# Substitutions in a minibinder against ribosomal protein eL22

The starting design is a 63-residue helical minibinder that lays its second and third helices against its target, large ribosomal subunit protein eL22 from Eumetazoa.

Target: MAPVKSKKASKKKSTLTFNIDCTHPVEDGIMKVDDLKNFLLSKIKVNNKLNNLDQITLEAAKNKISLVSEKPFSKRYLKYLTKKYLKKNNLRDWLRVVASSHTDYELRYFQINNDDDEENDDNE

Starting design: GKEEEERMEEEIRELLGGFTPKEIIDIIPEFKRRNPKAGKRIYRIFKRIILKILKERRKKRKQ

This is the structural model for those sequences.
């Protein structure tokens, strides 16, 4: 039984999982999920220490980031770091980090379904 | 005006034949820095046009 789930002090409910859905921007060719993953790996601080990631598992699959933490980890901190990534990559004005559930974020484009945002340009 | 926007749309579609959307987005900060007033208005138009085109491309991919 090599993998230990946890010691007595760790709790299954304190194992936190957060997701960032990047499907649309990745499919559109304006970002790569691996770039976001590498950014997060380089920026996450646990206990005020960078690169203290033994307690964090970060995976990128199918245009989504999954973060699993064995320690307390703030969903808002993940949002903050994701916004920094977007800013660094010239995407902050294009993408919003929106909570899609209490554990998940989604990168959505700023709304374009409001035709008035096109400055009444209705070439029909 | 509208005629200028239509011309911009044609130019952006032509650029997207040769460049990725990300490459075009990366040029915008320098454009805004060099042309702060025009960049603000043109940036908004640019954003709207690019988002329109990306939406069209998503619809085609679903087929």
């Amino acid at each position: 039984m090599a993998p230990v789930k946890s010691k007595k002090a760790s709790k299954k409910k304190s194992t936190l999982t957060f997701n960032i859905d990047c499907t649309h921007p990745v499919e559109d060719g304006i970002m790569k999920v691996d770039d976001l993953k590498n950014f997060l790996l380089s920026k996450i601080k646990v206990n005020n220490k960078l690169n203290n990631l033994d307690q964090i598992t970060l995976e990128a699959a199918k245009n989504k980031i999954s973060l699993v933490s064995e320690k307390p980890f703030s969903k808002r901190y993940l949002k903050y770091l994701t916004k920094k990534y977007l800013k660094k990559n010239n995407l902050r004005d294009w993408l919003r980090v929106v909570a899609s559930s209490h554990t998940d974020y989604e990168l959505r484009y700023f709304q374009i379904n409001n035709d008035d945002d096109e400055e009444n340009d209705d070439n029909e | 005006g509208k005629e200028e926007e239509e011309r911009m749309e044609e130019e952006i579609r032509e650029l997207l034949g040769g460049f990725t959307p990300k490459e075009i987005i990366d040029i915008i900060p320098e454009f805004k820095r060099r042309n702060p007033k025009a960049g603000k208005r043109i940036y908004r138009i640019f954003k709207r046009i690019i988002l329109k085109i990306l939406k069209e491309r998503r619809k085609k991919r679903k087929q």

The binder's Ile25, Ile28, Lys47, Ile50 and Leu51 gather around target Trp94. Its Lys32 forms a salt bridge with target Asp93, while Arg58 and Arg61 pair with target Asp28. All structures and outcomes here are predictions from models, and none has been checked by experiment. Each trial alters the best design so far and is compared with it.

Trial 1. Q: Binder Pro21 grazes target Asp28 and Ile30, and Phe46 grazes target Trp94. What follows from asparagine in place of Pro21 and leucine in place of Phe46? A: The predicted effect is positive, and both are kept. Asn21 hydrogen-bonds to the target's Asp28 backbone, while Leu46 has no steady contact. The new bond, which proline cannot donate, may explain the gain, though neither substitution is tried alone.

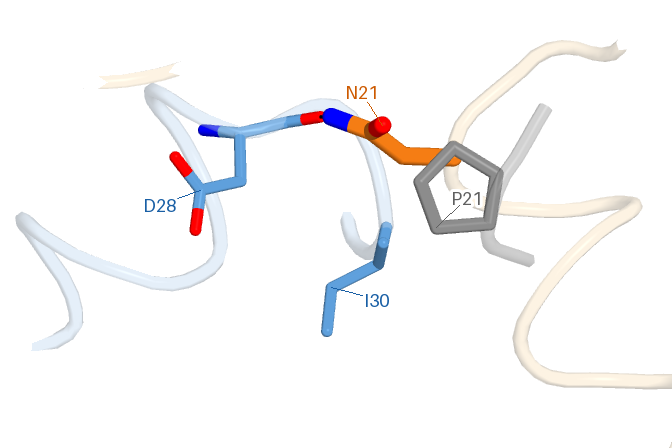
Asparagine in place of Pro21 near target Asp28 and Ile30, with old side chains gray, new ones orange and target residues blue. Each close-up shows one of several predicted models, with close polar atoms joined by dashes; some don't hold up in repeat predictions, and the text doesn't count them.

Trial 2. Q: Lys22 brushes target Gly29, Ile30 and Asn89; Ile25 packs against target Ile30 and Trp94; Lys47 touches that tryptophan and pairs with target Asp93. What about arginine in place of Lys22, valine in place of Ile25 and glutamine in place of Lys47? A: The set is predicted to be advantageous and carries forward. Arg22 hydrogen-bonds to the target backbone at Ile30 and Asn89, and Gln47 at Asp93. Val25 adds packing with target Leu91 and a backbone hydrogen bond to Trp94, suggesting a closer seat.

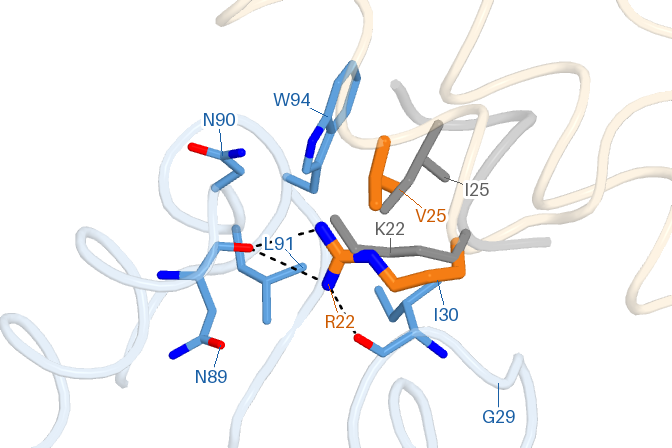
Valine in place of Ile25 and arginine in place of Lys22, with target Ile30, Asn89, Leu91 and Trp94.

Trial 3. Q: Lys2 has no steady contact, Arg22 bonds to the target backbone, and Pro29 rests on target Asn90. What does isoleucine in place of all three do? A: The predicted effect is strongly negative. Ile29 still touches target Asn90, but Ile22 cannot make arginine's hydrogen bonds, and Val25 loses target Ile30 and Leu91. Arg22 may help hold this end down.

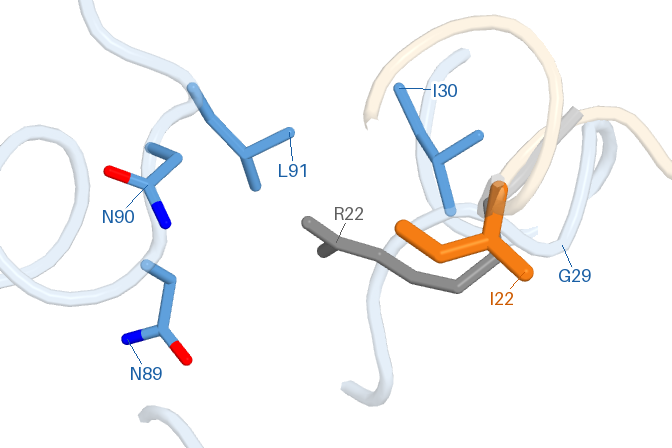
Isoleucine in place of Arg22, with target Ile30 and Asn89.

Trial 4. Q: Glu3 has no steady contact, Ile28 packs against target Asp93 and Trp94, and Lys55 against target Ile112. How do alanine in place of Glu3, tyrosine in place of Ile28 and arginine in place of Lys55 fare? A: They are predicted to be tolerated, without gain, and are not kept. Each new residue has the same partners as the old, which may explain the tie.

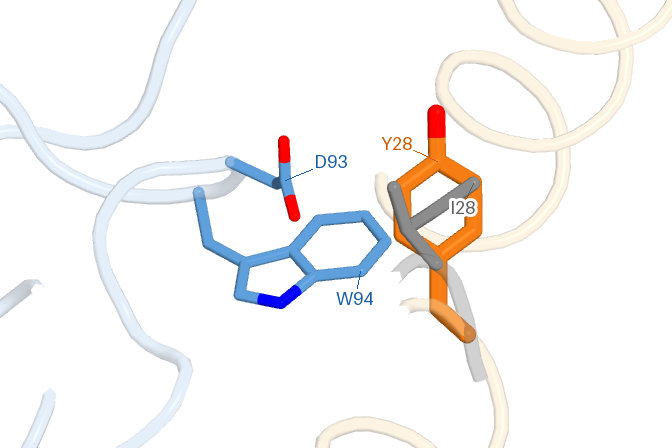
Tyrosine in place of Ile28, with target Asp93 and Trp94.

Trial 5. Q: Asp26 hydrogen-bonds to target Asn90, Arg48 skims target Ile112 and Asn113, and Arg61 pairs with target Asp28. What comes of glutamate in place of Asp26, lysine in place of Arg48 and tyrosine in place of Arg61? A: The combination is predicted to be damaging. Glu26 keeps its bond and Lys48 remains marginal, but uncharged Tyr61 loses the salt bridge, the likeliest cost.

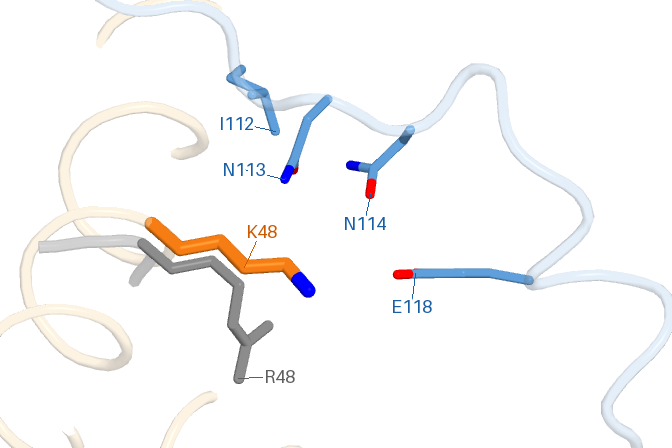
Lysine in place of Arg48, with target Ile112, Asn113 and Asn114.

Trial 6. Q: Val25 nestles among target Ile30, Leu91 and Trp94; Gln47 touches target Trp94 and bonds to the Asp93 backbone; Arg48 skims target Ile112. What about threonine in place of Val25, arginine in place of Gln47 and isoleucine in place of Arg48? A: A large negative effect is predicted. Thr25 loses target Leu91, Arg47 lacks the backbone bond, and Ile48 makes little contact. Threonine's hydroxyl may suit valine's hydrophobic niche poorly.

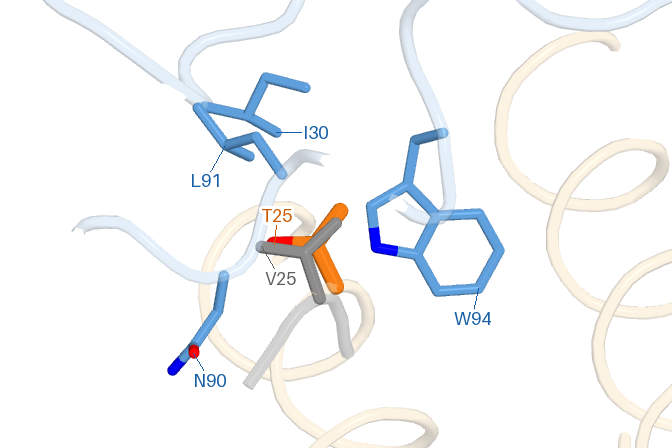
Threonine in place of Val25, with target Ile30, Leu91 and Trp94.

Trial 7. Q: Asn21 and Arg58 both engage target Asp28, Arg58 also touches target Tyr109, and Lys52 rests on target Ile112. What happens with aspartate in place of Asn21, threonine in place of Lys52 and lysine in place of Arg58? A: This is predicted to be severely damaging. No reliable placement emerges, so contacts cannot explain it. Repulsion between Asp21 and the target's Asp28 is one possibility.

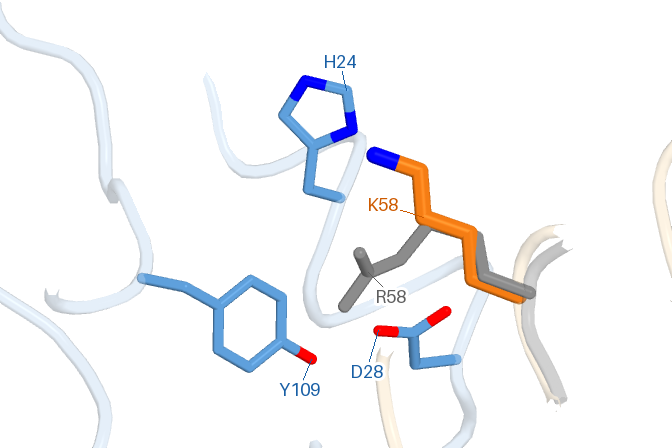
Lysine in place of Arg58, laid onto the earlier design's pose, with target His24, Asp28 and Tyr109.

Trial 8. Q: Val25 sits by target Ile30, Leu91 and Trp94, Pro29 on target Asn90, and Lys52 on target Ile112. How do glutamine in place of Val25, serine in place of Pro29 and isoleucine in place of Lys52 fare? A: The predicted effect is sharply negative. Ser29 and Ile52 keep their partners. Gln25 bonds to the target's Asn89 backbone but leaves Ile30 and Leu91, while Arg22 loses its own bond to Asn89. The longer polar side chain probably disrupts this corner.

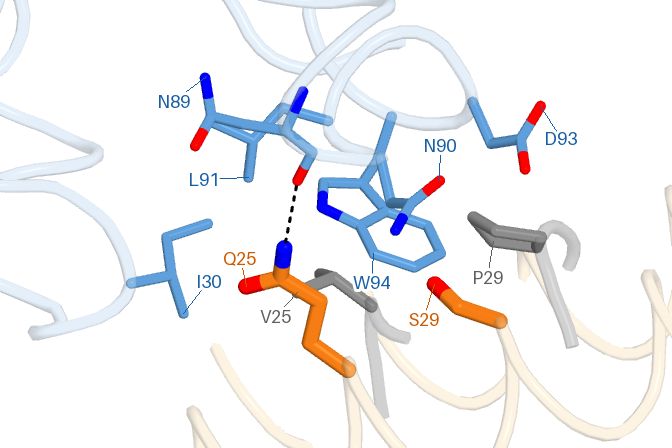
Glutamine in place of Val25 and serine in place of Pro29, with target Ile30, Asn89, Asn90 and Trp94.

Trial 9. Q: Tyr43 hydrogen-bonds to target Asp93, Lys55 touches target Ile112, and Arg61 pairs with target Asp28. What of tryptophan in place of Tyr43, isoleucine in place of Lys55 and glutamate in place of Arg61? A: Their predicted effect is negative. Trp43 trades its hydrogen bond for packing with target Trp94, and Ile55 hardly reaches Ile112. Glu61 gives up the salt bridge and puts negative charge by the target's acidic Glu27, a plausible penalty.

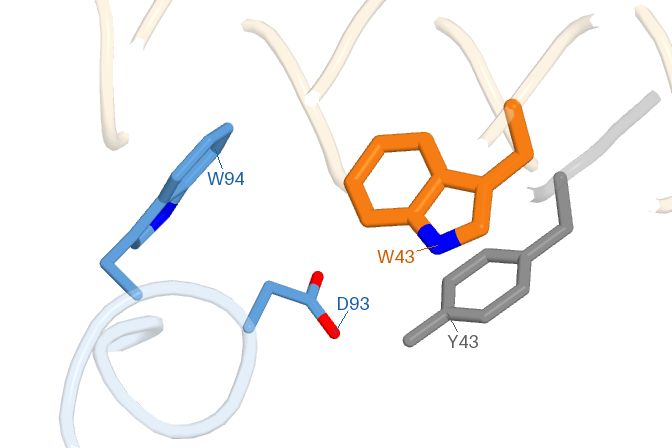
Tryptophan in place of Tyr43, with target Asp93 and Trp94.

Trial 10. Q: Lys2 has no steady contact, while Val25 and Gln47 flank target Trp94. What results from tyrosine in place of Lys2, phenylalanine in place of Val25 and asparagine in place of Gln47? A: The trio is predicted to be highly damaging. Phe25 keeps valine's packing partners but loses the backbone bond, and Asn47 no longer bonds to target Asp93. Binder Ile28 loses target Asp93 and Trp94, so the bulky ring may wedge the helix away.

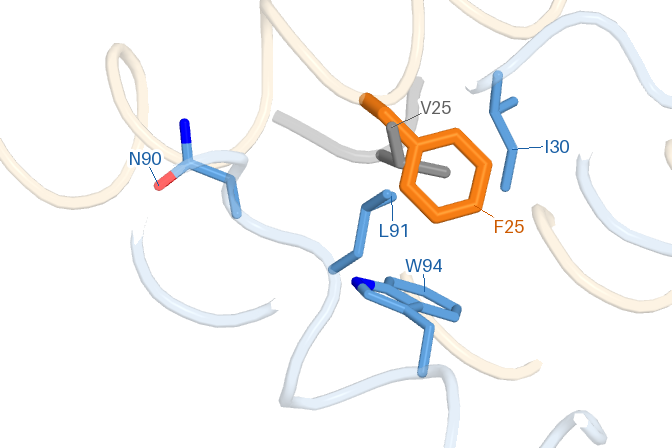
Phenylalanine in place of Val25, with target Ile30, Leu91 and Trp94.

Trial 11. Q: Gly1 and Ile49 have no steady contact, and Ile28 lies against target Asp93 and Trp94. What about serine in place of Gly1, tyrosine in place of Ile28 and threonine in place of Ile49? A: They are predicted to be advantageous, and all are kept. Tyr28 has the same partners, Ser1 and Thr49 have none, and Leu54 gains target Tyr109. The contacts do not clearly explain the gain, and Tyr28 was also part of the tie in trial 4.

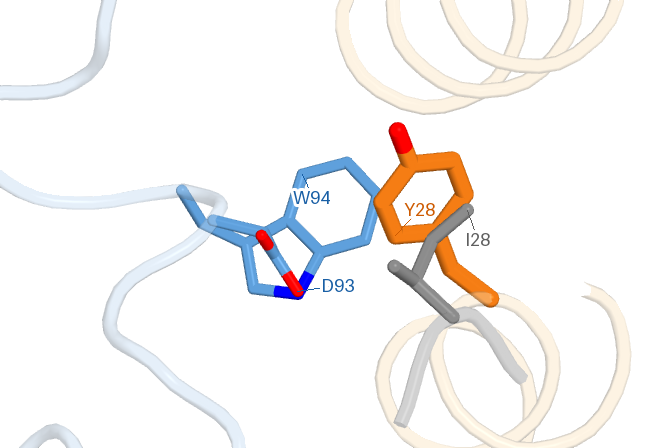
Tyrosine in place of Ile28, beside target Asp93 and Trp94.

Trial 12. Q: Lys40 and Lys59 have no steady contact, and Leu54 packs against target Tyr109. What do arginine in place of each lysine and isoleucine in place of Leu54 do? A: The predicted effect is neutral, so none is kept. The arginines find no partner. Ile54 adds target Asp28, while Arg58 swaps target Tyr109 for His24, perhaps an even exchange.

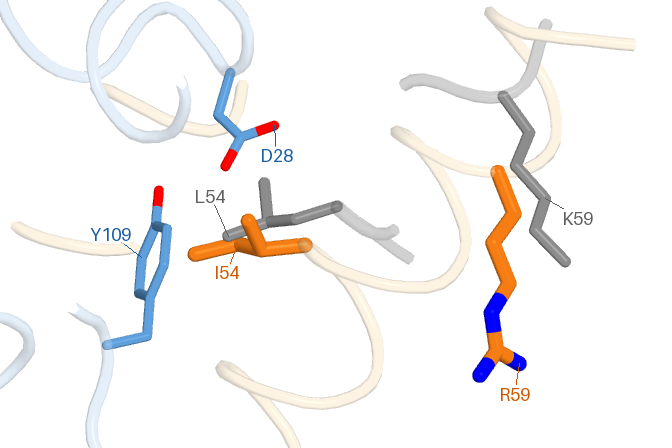
Isoleucine in place of Leu54 and arginine in place of Lys59, with target Asp28 and Tyr109.

Trial 13. Q: Neither Lys40 nor Lys55 now touches the target steadily. What happens with arginine in place of both? A: The pair is predicted to be tolerated, leaving the best design so far unchanged. Arg40 stays free, and Arg55 reaches target Ile112, apparently to little benefit.

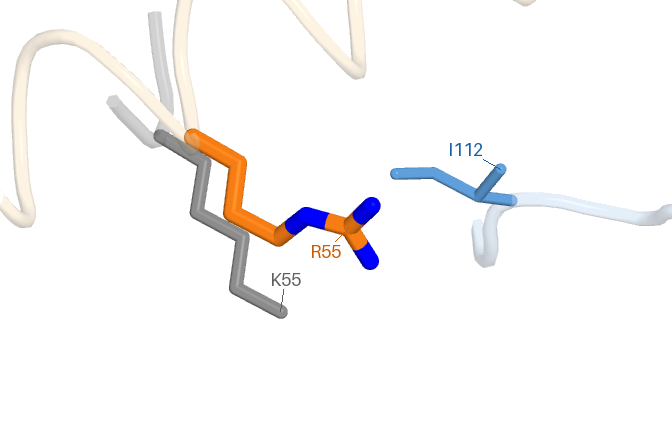
Arginine in place of Lys55, with target Ile112.

Trial 14. Q: With Lys40 free and Leu54 on target Tyr109, what about just arginine in place of Lys40 and isoleucine in place of Leu54? A: Little change is predicted, and neither is adopted. Ile54 again touches target Asp28 and Tyr109, so these similarly sized hydrophobic side chains seem interchangeable here.

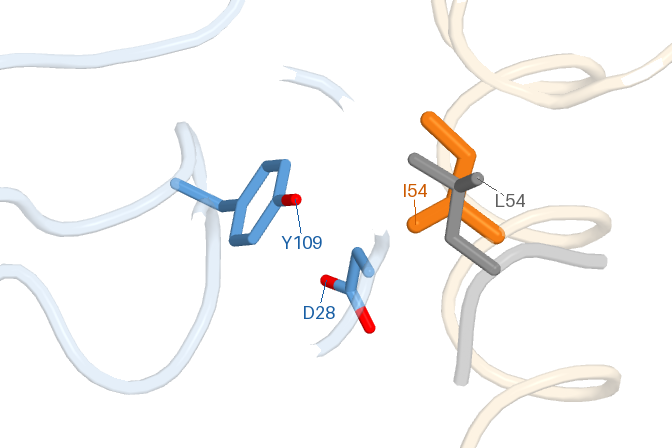
Isoleucine in place of Leu54, with target Asp28 and Tyr109.

Trial 15. Q: Val25 touches target Ile30 and Trp94, Leu54 touches target Tyr109, and Lys55 is free. How do leucine in place of Val25, alanine in place of Leu54 and arginine in place of Lys55 fare? A: The predicted effect is heavily negative. Leu25 loses the backbone bond to target Trp94, and Ala54 and Arg58 both lose Tyr109. Arg55, without contact here, was tolerated earlier, so the altered packing at 25 or 54 is probably responsible.

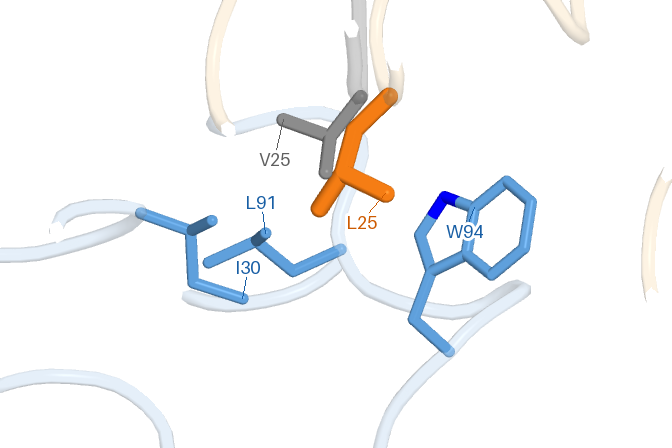
Leucine in place of Val25, with target Ile30, Leu91 and Trp94.

Trial 16. Q: Binder Ile24 and Lys40 have no steady contact. What comes of leucine in place of Ile24 and arginine in place of Lys40? A: Both are predicted to be tolerated, but are not retained. Leu24 only grazes target Trp94 and Arg40 stays free, leaving the interface much as it was.

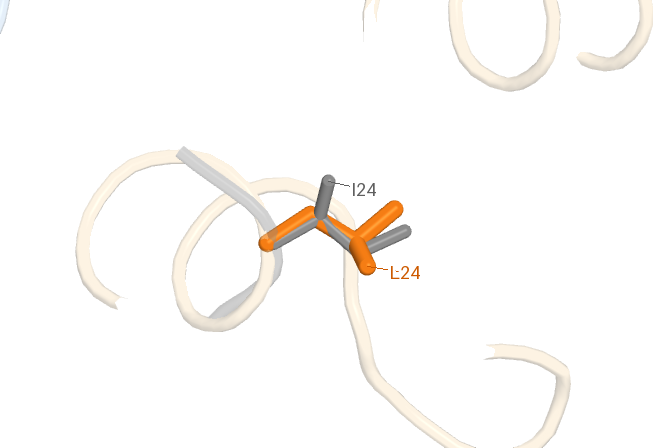
Leucine in place of Ile24, with no target residue close enough to draw.

Trial 17. Q: Pro29 touches target Asn90, Lys40 is free, and Leu51 lies among target Trp94, Tyr109, Phe110 and Ile112. What of alanine in place of Pro29, glutamate in place of Lys40 and phenylalanine in place of Leu51? A: The predicted effect is negligible, and none carries forward. Ala29 and Phe51 keep their partners, and Glu40 has none. This hydrophobic patch seems to have room for a ring.

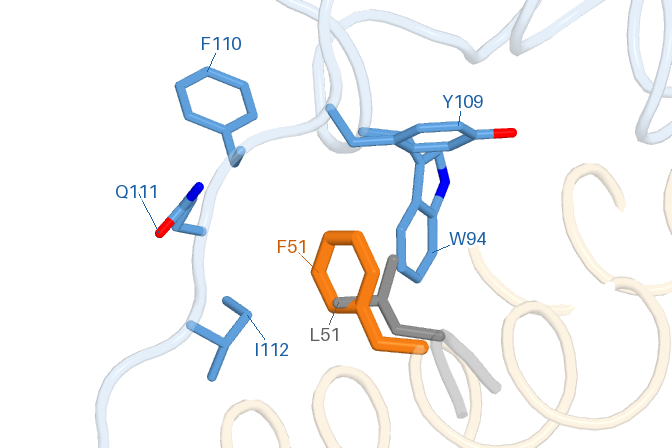
Phenylalanine in place of Leu51, with target Trp94, Tyr109, Phe110 and Ile112.

Trial 18. Q: Asn21 bonds to the target's Asp28 backbone, Arg48 rests on target Ile112, and Ile50 on target Trp94. What about arginine in place of Asn21, tyrosine in place of Arg48 and valine in place of Ile50? A: They are predicted to be very damaging. The contacts do not show why: all persist, Arg21 adds packing with target Asp28, and Tyr48 reaches target Asn113. Smaller Val50 might cover the tryptophan less well.

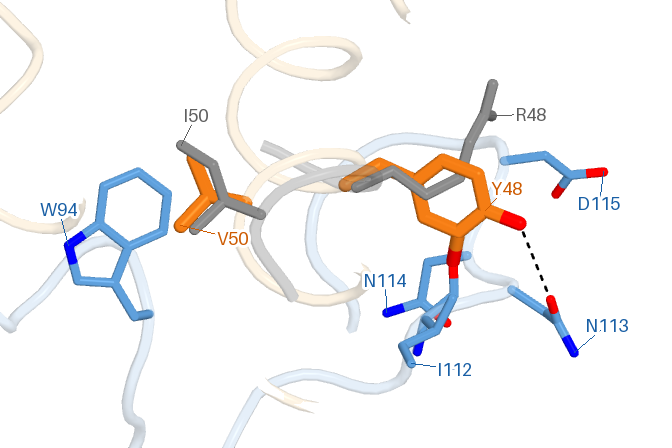
Tyrosine in place of Arg48 and valine in place of Ile50, with target Trp94, Ile112 and Asn113.

Trial 19. Q: Pro29 touches target Asn90, and Gln47 touches target Trp94 and bonds to the Asp93 backbone. What follows from glutamate in place of Pro29 and isoleucine in place of Gln47? A: The pair is predicted to be tolerated and is not adopted. Glu29 keeps target Asn90 but approaches like-charged Asp93. Ile47 keeps the packing without the bond, which therefore seems dispensable. Tyr28 gains a hydrogen bond to target Asp93, possibly compensating.

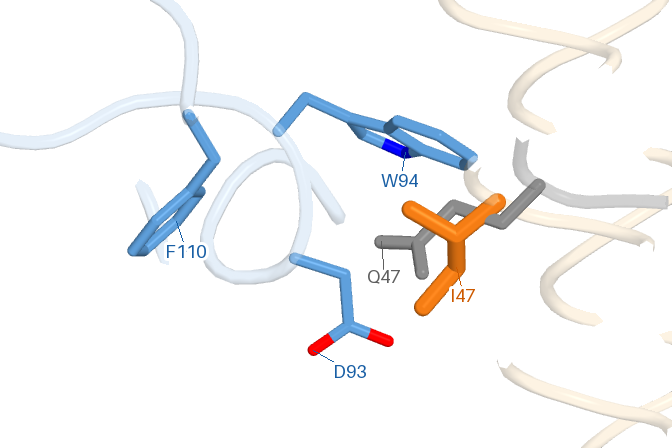
Isoleucine in place of Gln47, with target Asp93, Trp94 and Phe110.

The best design overall comes from trial 11 and carries the substitutions of trials 1, 2 and 11. It is predicted to be far better than the start, with a confidently modelled interface.

Final design: SKEEEERMEEEIRELLGGFTNREIVDIYPEFKRRNPKAGKRIYRILQRTILKILKERRKKRKQ

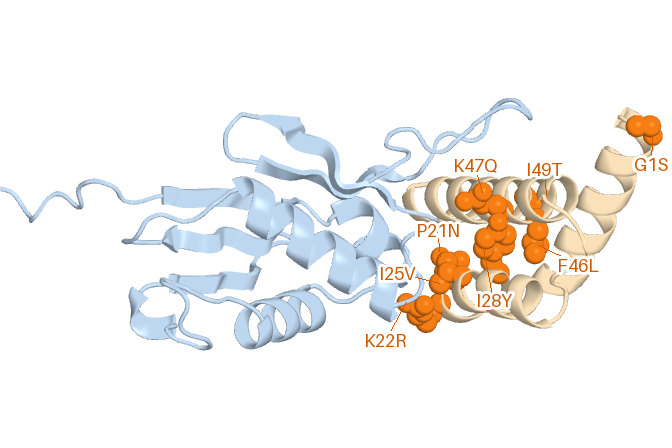
The whole final complex, with the target pale blue, the binder pale orange and side chains that differ from the start as orange spheres.

What does this target want? Because substitutions came in groups, preferences at single positions are inferences. The predictions favor hydrophobic cover around target Trp94 and Tyr109: compact valine at binder position 25, tyrosine or isoleucine at 28, isoleucine at 50, leucine or phenylalanine at 51, and leucine or isoleucine at 54. Around that core they favor hydrogen-bond donors for the target's backbone, Asn21 and Arg22, and positive charge for its aspartates, with Lys32 facing Asp93 and Arg58 and Arg61 facing Asp28. Position 47 accepts glutamine or isoleucine against target Trp94, and positions 40 and 55 appear flexible.

The predictions argue against polar, bulky or differently branched replacements for Val25, shrinking the side chains at 50 or 54, removing the arginines at 22 and 61, and placing acidic residues near target Glu27 and Asp28.